The target is 2-deoxyglucose-6-phosphate hydrolase from Pasteurella, possibly just one domain of it: MLNHVYHAILQEGKPMLGLYELLHFLKARHIKMAVATSSFPKIIQAVFDKLKLWGYFILQCSADDEQFGKPHPAVYLKTIQKLGISSKECLVIEDSVVGLIAAKAANLRTFIVNTHYQNAQFAIADARLPTRLDVIKKLEDD

The starting binder is an antibody Fv, numbered sequentially along each chain: VH: EVQLQQSGAELVKPGASVKLSCTASGFNFTLILYHWVKQRPEKGLEWIGRIYPVVGVTKYDPKFQDKATITADTSSNTAYLQLSSLTSEDTAVYYCAGQYGPLIAYWGQGTTLTVSS VL: DIQMTQSPASLSASVGETVTITCRASGNVISYVAWYQQKQGKSPQLLVYNANELADGVPSRFSGSGSGTQYSLKINSLQPEDFGSYYCQHDFSKLLTFGGGTKLEIK

Modelled complex:
């Protein structure tokens, strides 16, 4: 059973399509959520305040505390360490190729959510999905 | 605030089918999971299943898999429970319940179904 | 699937008493347990979720506890409005299961 999901895809401070639906589904299924991002902590706080995300995520990890941002796996490795979980208990939801590379380098199961999900640069993902609503379908089918 | 209004009481004959409804108001229908729960007279609560309307995915307790069909219509903010091949064992009050995040906190008033010849 | 065995099936108590209702799960439900109150002729109402968290508006005389396979609902200083039926429920697996219920009656 998947017990932890990372989700940190915010564009221009606006919610991506299906964000809140996915977050509510994950809360309903008792899946703990963390953010692992290359963004600075101040930007994370501003986005979380604007989109009212503080109640959904148990941990926010920034690459600002690491020497290396994505595609380096450091932010994901730090997130797993802070959560005290094994990589096998984790699912990453990413929308970028650099994030996908970082997550796979951390040996994490990773779903790509991107309108261009069929692009060959995403081929190493464990699933490639066009929307966050498709993540819900995928998780219920598993 | 989510409020759930259920359809009225039904009296039906054995072997028929019935479709019960639950209409939500006061919040975004796409963020709520809907559960259906059966309660026979003087008995406890039995979970039938759930639907996540935004994607249409359902899950059923195995003992209701061949009895119940749960659907939803997002344009009318309504969830449905269809019961088929009715018998006297289906005589019960049926509740819809709304789940927001981890909380199954919003309950409809219940619909009484009586299956009688 | 994980079953919930609730006890006692019925309970008589006087106003002001403290009562405890228990649920045993057939497997570890990792504290994803809720408690509901149902007054006669009314819909169930959420009292407790995540084993020990009170729902909004629930009086502090209600408390939940437990872990693993053993869970309890405690009602301190029973009030006249507390009579009715109580149900535990787990939501750990993809299936949701209620306990058999406890009818709490005034002595």
């Amino acid at each position: 059973m998947l017990n932890h999901v990372y989700h940190a895809i915010l564009q221009e401070g606006k919610p991506m399509l299906g964000l809140y639906e996915l977050l509510h589904f994950l809360k309903a299924r008792h899946i703990k959520m963390a953010v692992a991002t290359s963004s600075f902590p101040k930007i994370i706080q501003a986005v979380f305040d604007k989109l009212k995300l503080w109640g959904y995520f148990i941990l926010q990890c920034s690459a600002d505390d690491e020497q290396f941002g994505k595609p380096h796996p450091a932010v994901y490795l730090k997130t797993i360490q802070k959560l005290g979980i094994s990589s096998k208990e984790c699912l990453v939801i990413e929308d970028s190729v650099v994030g996908l590379i970082a997550a796979k380098a951390a040996n994490l199961r990773t779903f790509i959510v991107n309108t261009h999900y069929q692009n060959a640069q995403f081929a190493i993902a464990d699933a490639r999905l066009p929307t966050r609503l498709d993540v819900i379908k995928k998780l219920e089918d598993d | 605030e989510v409020q759930l209004q259920q359809s009225g009481a039904e009296l039906v004959k054995p072997g028929a089918s019935v479709k019960l409804s639950c209409t939500a108001s006061g919040f975004n229908f796409t963020l709520i999971l809907y559960h259906w729960v059966k309660q026979r007279p003087e008995k406890g609560l039995e979970w039938i299943g759930r639907i996540y309307p935004v994607v249409g995915v359902t899950k059923y307790d195995p003992k209701f898999q061949d009895k119940a069909t749960i659907t939803a219509d997002t344009s009318s903010n309504t969830a449905y429970l269809q019961l088929s091949s009715l018998t006297s064992e289906d005589t019960a009050v049926y509740y819809c319940a709304g789940q927001y995040g981890p909380l199954i906190a919003y309950w409809g008033q219940g619909t009484t179904l009586t299956v009688s010849s | 699937d994980i079953q919930m065995t609730q006890s006692p099936a019925s309970l008589s108590a006087s106003v002001g008493e403290t009562v405890t209702i228990t649920c045993r799960a057939s497997g570890n439900v990792i504290s994803y347990v809720a408690w509901y109150q149902q007054k006669q002729g009314k819909s169930p109402q959420l009292l407790v979720y995540n084993a020990n968290e009170l729902a909004d508006g629930v009086p502090s005389r209600f408390s939940g506890s437990g872990s693993g396979t053993q869970y309890s609902l405690k009602i301190n200083s029973l009030q006249p409005e507390d009579f009715g039926s109580y149900y535990c429920q787990h939501d750990f697996s993809k299936l949701l299961t209620f306990g058999g219920g406890t009818k709490l009656e005034i002595k």

The target site includes helical residues Y20, E21, H24, F25, K27, A28, R29, L133, I136, K137 and E140, and loop residues H30, Y56 and D142. The heavy chain covers most of it, while the light chain meets the edge around target R29 and H30. All structures and outcomes here are computed, not measured.

## Step 1

What does heavy-chain V55Y + G101H with light-chain D91W do? Computed binding goes down sharply, and no reliable pose emerges. Originally, V55 packs against target L133, I136 and K137, G101 only grazes the target, and D91 forms a salt bridge with target R29 and hydrogen bonds with H30. Three added rings may crowd the interface, but none can be blamed individually.

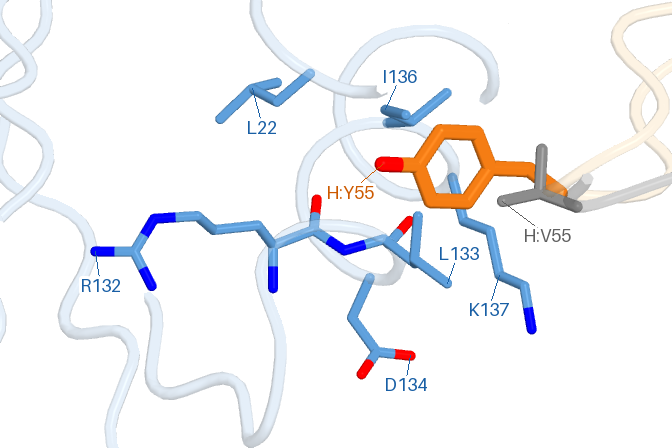
Heavy-chain V55Y overlaid on the earlier pose near target L133, I136 and K137, with the old side chain gray, the new one orange and target residues blue. Dashes in these pictures mark polar contacts in a single prediction; the description keeps to bonds found in a majority of the models.

## Step 2

How does heavy-chain Y52K fare? Predicted affinity is far lower, with no dependable pose. The CDR-H2 tyrosine packs on target F25 and I136 and hydrogen-bonds to the E21 backbone. Lysine probably brings a charge into a hydrophobic patch that suits a ring.

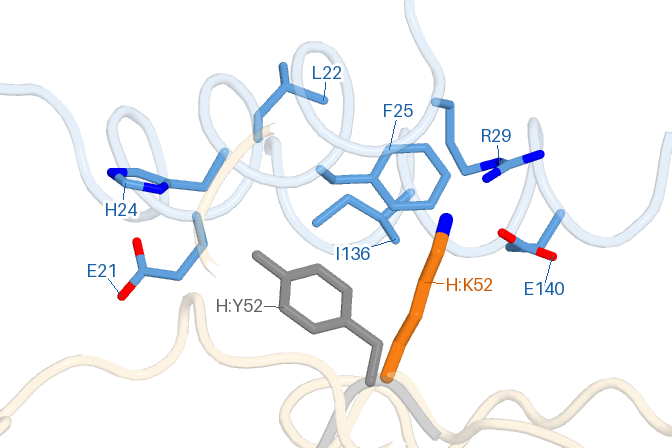
Heavy-chain Y52K overlaid on the earlier pose near target E21, F25 and I136.

## Step 3

What follows from heavy-chain P102N, in CDR-H3? Computed binding is essentially unchanged, so the starting design stays. Asparagine packs on target K27 as proline does, suggesting that the proline ring is dispensable. Heavy-chain Q99 loses its hydrogen bond to the target A28 backbone at no evident cost.

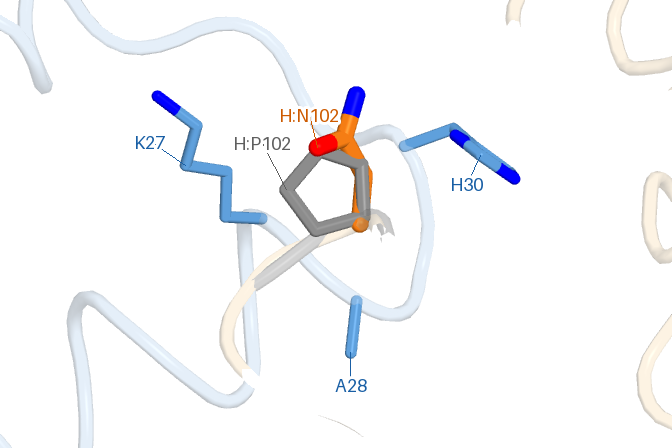
Heavy-chain P102N beside target K27, A28 and H30.

## Step 4

What about heavy-chain V54A + P102E? The pair is predicted to boost binding and becomes the best design so far. In CDR-H2, the smaller A54 gives up target L133 but keeps E21, which heavy-chain Y52 now also packs against. E102 trades packing on target K27 for packing and a hydrogen bond with H30. Either mutation could be responsible.

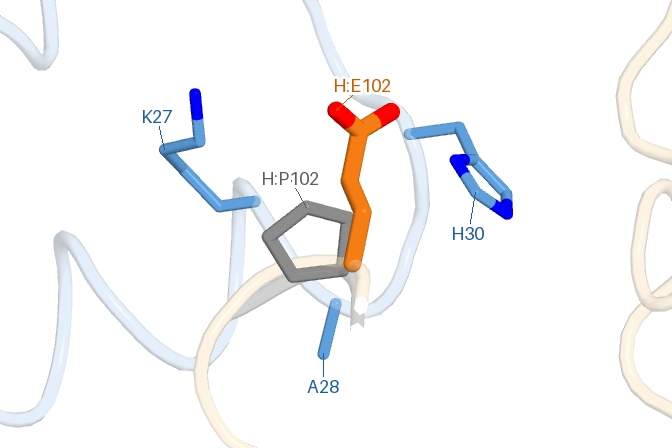
Heavy-chain P102E beside target K27, A28 and H30.

## Step 5

What happens with heavy-chain T30W, in CDR-H1? Computed binding goes down. Threonine's hydrogen bond to target E21 gives way to packing, while heavy-chain A54 loses E21 and V55 loses L133. The bulky ring may unsettle neighboring CDR-H2, outweighing small contact gains elsewhere.

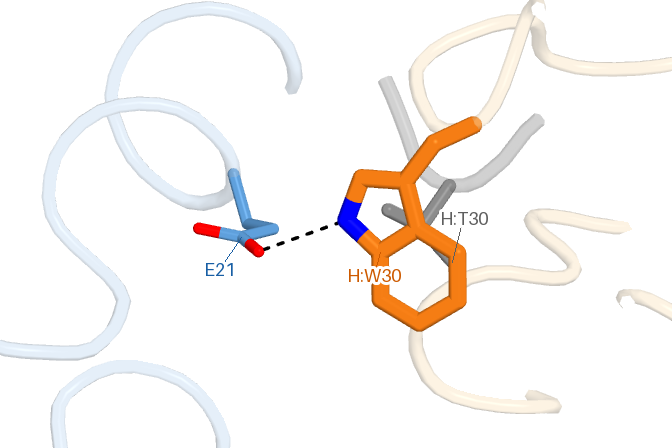
Heavy-chain T30W beside target E21.

## Step 6

How does heavy-chain L33H compare? Predicted affinity is higher, and this CDR-H1 mutation is carried forward. Leucine packs on target A28, whereas histidine packs on F25 and R29 and hydrogen-bonds to R29. A polar ring seems to suit these aromatic and charged neighbors, even though heavy-chain T30 loses its hydrogen bond to target E21.

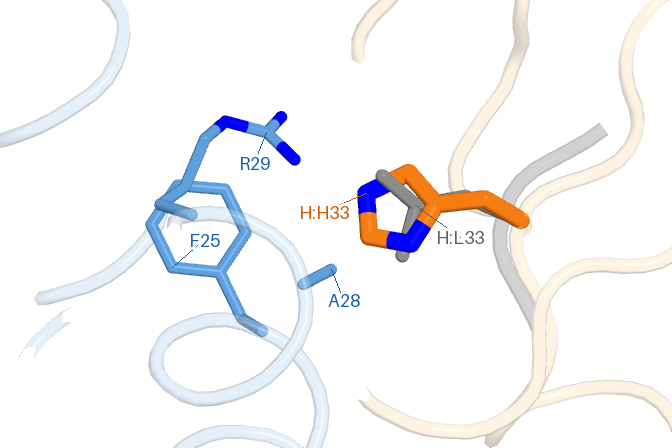
Heavy-chain L33H beside target F25, A28 and R29.

## Step 7

What comes of heavy-chain N28K + Y52F + V57T? Computed binding goes up, making this the best design so far. In CDR-H1, K28 forms a salt bridge with target E21, where asparagine has no stable contact, and T30 regains its hydrogen bond. F52 loses tyrosine's backbone hydrogen bond but keeps its packing on target E21, F25 and I136. In CDR-H2, T57 adds a hydrogen bond to valine's packing on target E140. The individual contributions cannot be separated.

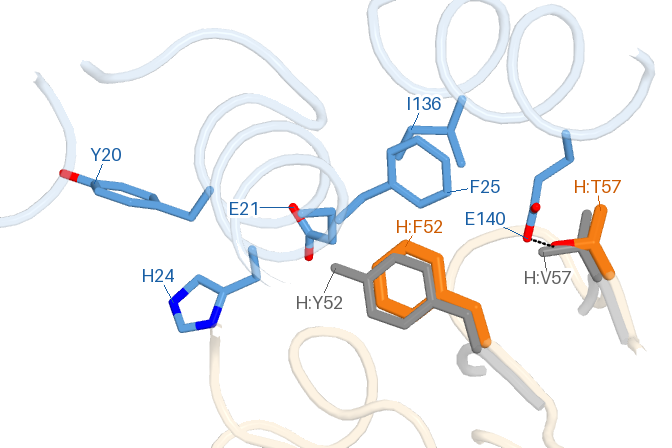
Heavy-chain Y52F + V57T near target E21, F25, I136 and E140.

## Step 8

Does heavy-chain E102D make a difference? Predicted affinity holds steady, and glutamate stays. In the best design so far, E102 packs on target K27 and H30 and forms a salt bridge with K27. The shorter aspartate keeps only the K27 packing, so that salt bridge appears to be optional.

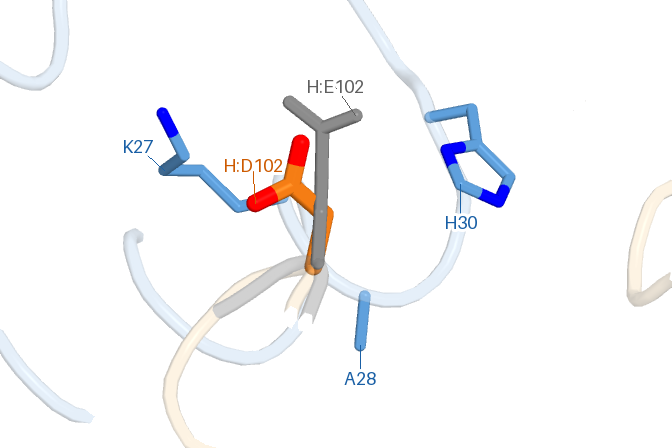
Heavy-chain E102D beside target K27, A28 and H30.

## Step 9

What is the effect of heavy-chain T57Y + G101L + E102Y? The combination is predicted to diminish binding. Y57 swaps a hydrogen bond with target E140 for one with D141, L101 packs on target H24, K27 and Y56, which glycine hardly reaches, and Y102 forfeits the K27 salt bridge. Heavy-chain Q99 loses target A28, and light-chain K94 loses its hydrogen bond to the D142 backbone. The extra bulk may displace existing contacts as it creates new ones.

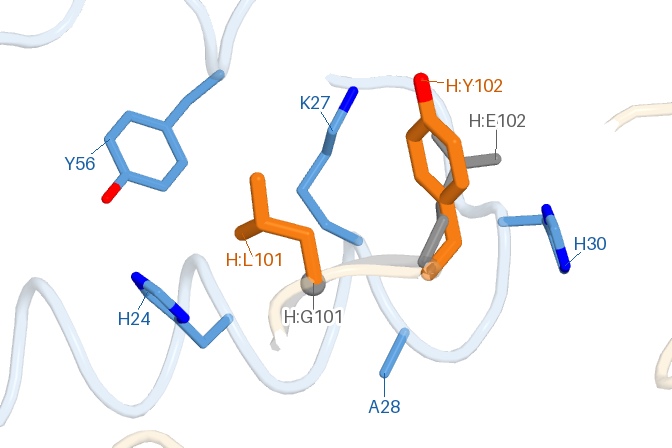
Heavy-chain G101L + E102Y near target H24, K27, H30 and Y56.

## Step 10

How does heavy-chain T57V with light-chain S93R turn out? Computed binding is about the same, and neither mutation is kept. V57 packs on target K137 and E140 without threonine's hydrogen bond, perhaps offset by a salt bridge from heavy-chain R50 to E140. Neither serine nor arginine at light-chain 93 makes a lasting contact in this setting.

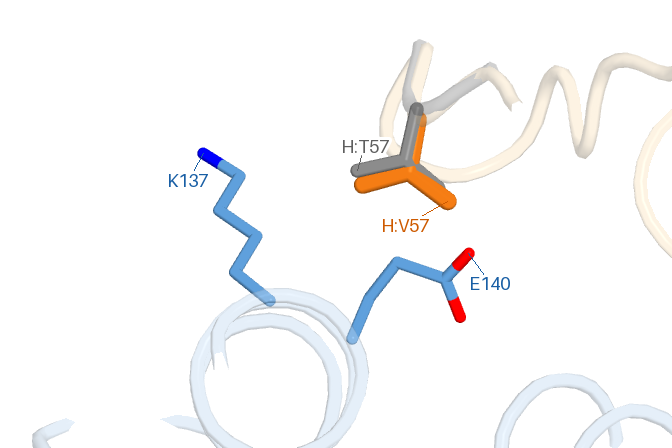
Heavy-chain T57V beside target K137 and E140.

## Step 11

Where does heavy-chain Y100F + E102R with light-chain Y32N lead? Predicted affinity is lower. F100 still packs on target H24, and N32 adds a hydrogen bond to its packing on target H30. R102 keeps its packing but replaces the salt bridge with a positive charge beside target K27. Repulsion is plausible, though the loss of either tyrosine may also matter.

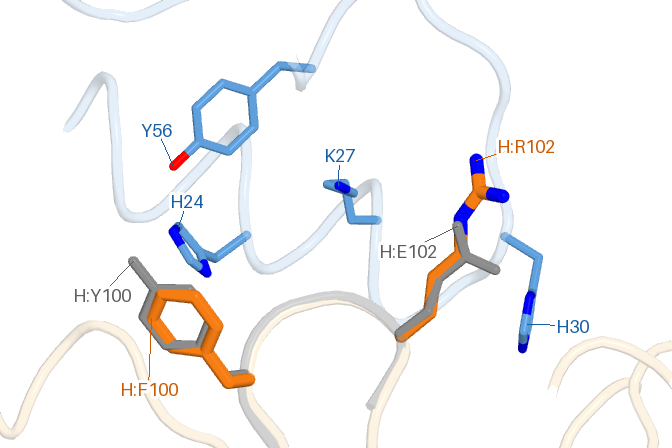
Heavy-chain Y100F + E102R near target H24, K27, H30 and Y56.

## Step 12

And heavy-chain Y100F + E102L with light-chain D91E? Computed binding goes down steeply. F100 and L102 preserve their packing, but the salt bridge to target K27 disappears, as does heavy-chain Q99's contact with A28. In CDR-L3, D91 packs against and hydrogen-bonds to target H30, while E91 scarcely meets the target. Aspartate's shorter reach may matter, although this step does not isolate it.

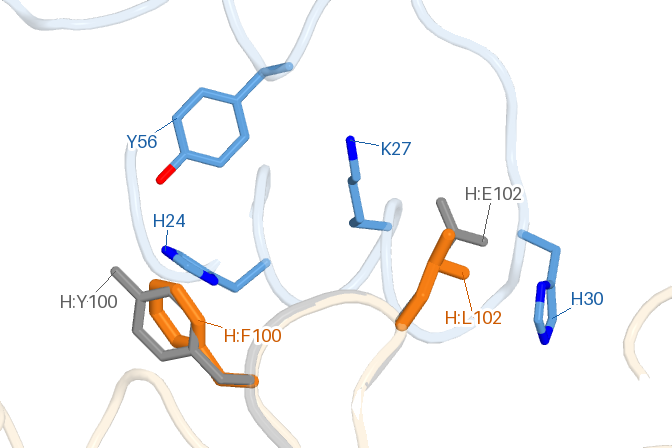
Heavy-chain Y100F + E102L near target H24, K27, H30 and Y56.

## Step 13

What does heavy-chain Q99L do alone? It is predicted to diminish binding severely, leaving no trustworthy pose. Glutamine's modest packing on target A28 does not explain so large an effect. Its polar side chain might help shape CDR-H3.

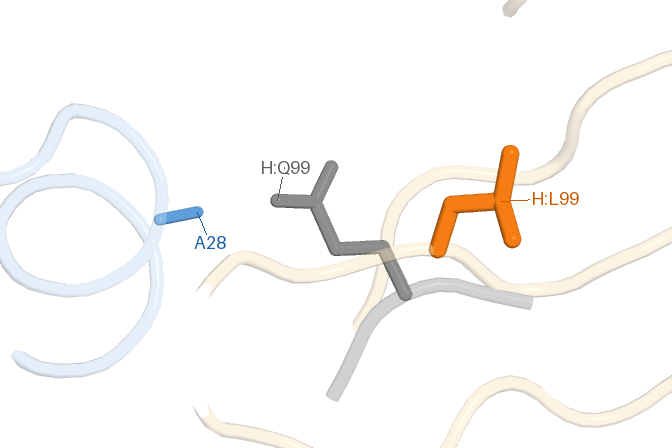
Heavy-chain Q99L beside target A28.

## Step 14

How does heavy-chain F52K behave? Predicted affinity is much lower, and the pose is uncertain. Phenylalanine packs on target E21, F25 and I136. Together with step 2, this suggests that lysine cannot substitute for the ring, with or without its hydroxyl.

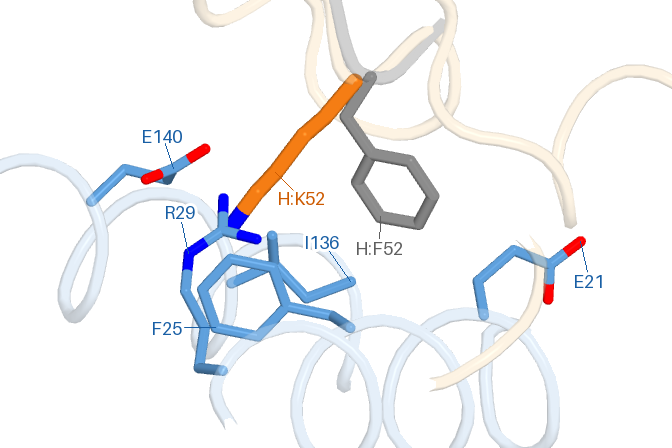
Heavy-chain F52K overlaid on the earlier pose near target E21, F25 and I136.

## Step 15

What results from heavy-chain T30H + F52L? Computed binding goes down markedly. Histidine retains the hydrogen bond to target E21 and adds packing, but L52 keeps only F25 of phenylalanine's three partners. Heavy-chain K28 loses its salt bridge, H33 loses target F25, and Q99 loses A28. Leucine may underfill the patch, though the histidine could share the blame.

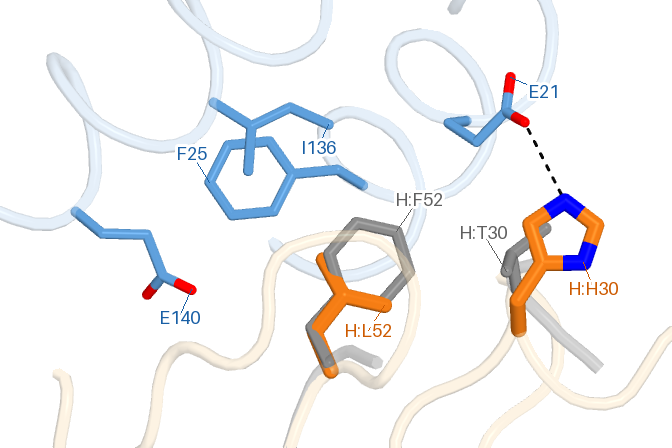
Heavy-chain T30H + F52L near target E21, F25, I136 and E140.

## Step 16

What about heavy-chain F52W + T57M + E102Y? Predicted affinity is far lower, with no convincing pose. The mutations remove T57's hydroxyl beside target E140 and E102's charge beside K27, and enlarge the ring that meets F25 and I136. Tryptophan may be too large here, but it is never tested alone.

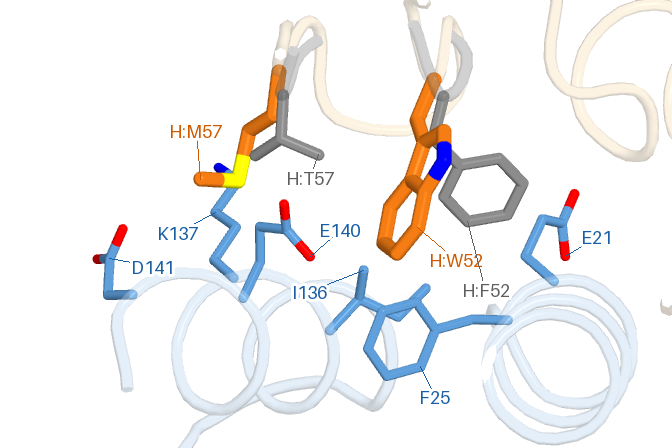
Heavy-chain F52W + T57M near target E21, F25, I136 and E140.

## Step 17

Does heavy-chain V55L change anything? It is predicted to diminish binding greatly. Valine packs on target L133, I136 and K137, while leucine loses L133, and heavy-chain H33 loses target F25. The fit seems to depend on valine's compact shape, consistent with the tyrosine variant in step 1.

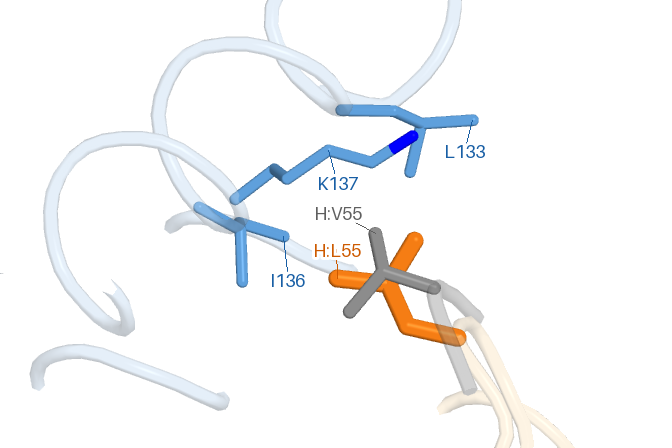
Heavy-chain V55L beside target L133, I136 and K137.

## The final design

The best design overall comes from step 7 and carries heavy-chain N28K + L33H + Y52F + V54A + V57T + P102E. Its modelled interface is confident, and its predicted affinity is far higher than the starting design's.

Its sequence is: VH: EVQLQQSGAELVKPGASVKLSCTASGFKFTLIHYHWVKQRPEKGLEWIGRIFPAVGTTKYDPKFQDKATITADTSSNTAYLQLSSLTSEDTAVYYCAGQYGELIAYWGQGTTLTVSS VL: DIQMTQSPASLSASVGETVTITCRASGNVISYVAWYQQKQGKSPQLLVYNANELADGVPSRFSGSGSGTQYSLKINSLQPEDFGSYYCQHDFSKLLTFGGGTKLEIK

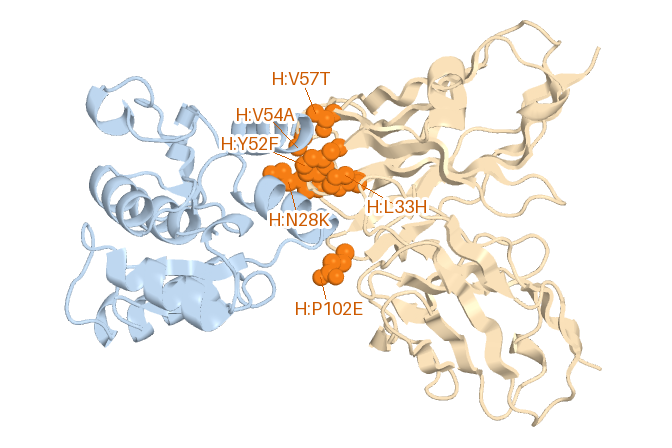
The final complex, with the target pale blue, the binder pale orange and the mutated side chains as orange spheres.

The predictions favor a closely fitted heavy-chain core: phenylalanine or tyrosine at 52 against target F25 and I136, valine at 55 against L133, I136 and K137, histidine at 33 against F25 and R29, and glutamine at 99 beside A28.

Around that core, the favored design meets target E21 with heavy-chain K28 and T30, and target H30 with light-chain D91, though the support for K28 and D91 comes only from combined mutations. Heavy-chain 57 accepts threonine or valine, and 102 accepts either acidic residue.

The predictions argue against lysine at heavy-chain 52, tryptophan at 30 and leucine at 55 or 99. Less directly, they discourage a positive charge beside target K27 and enlarging several side chains at once.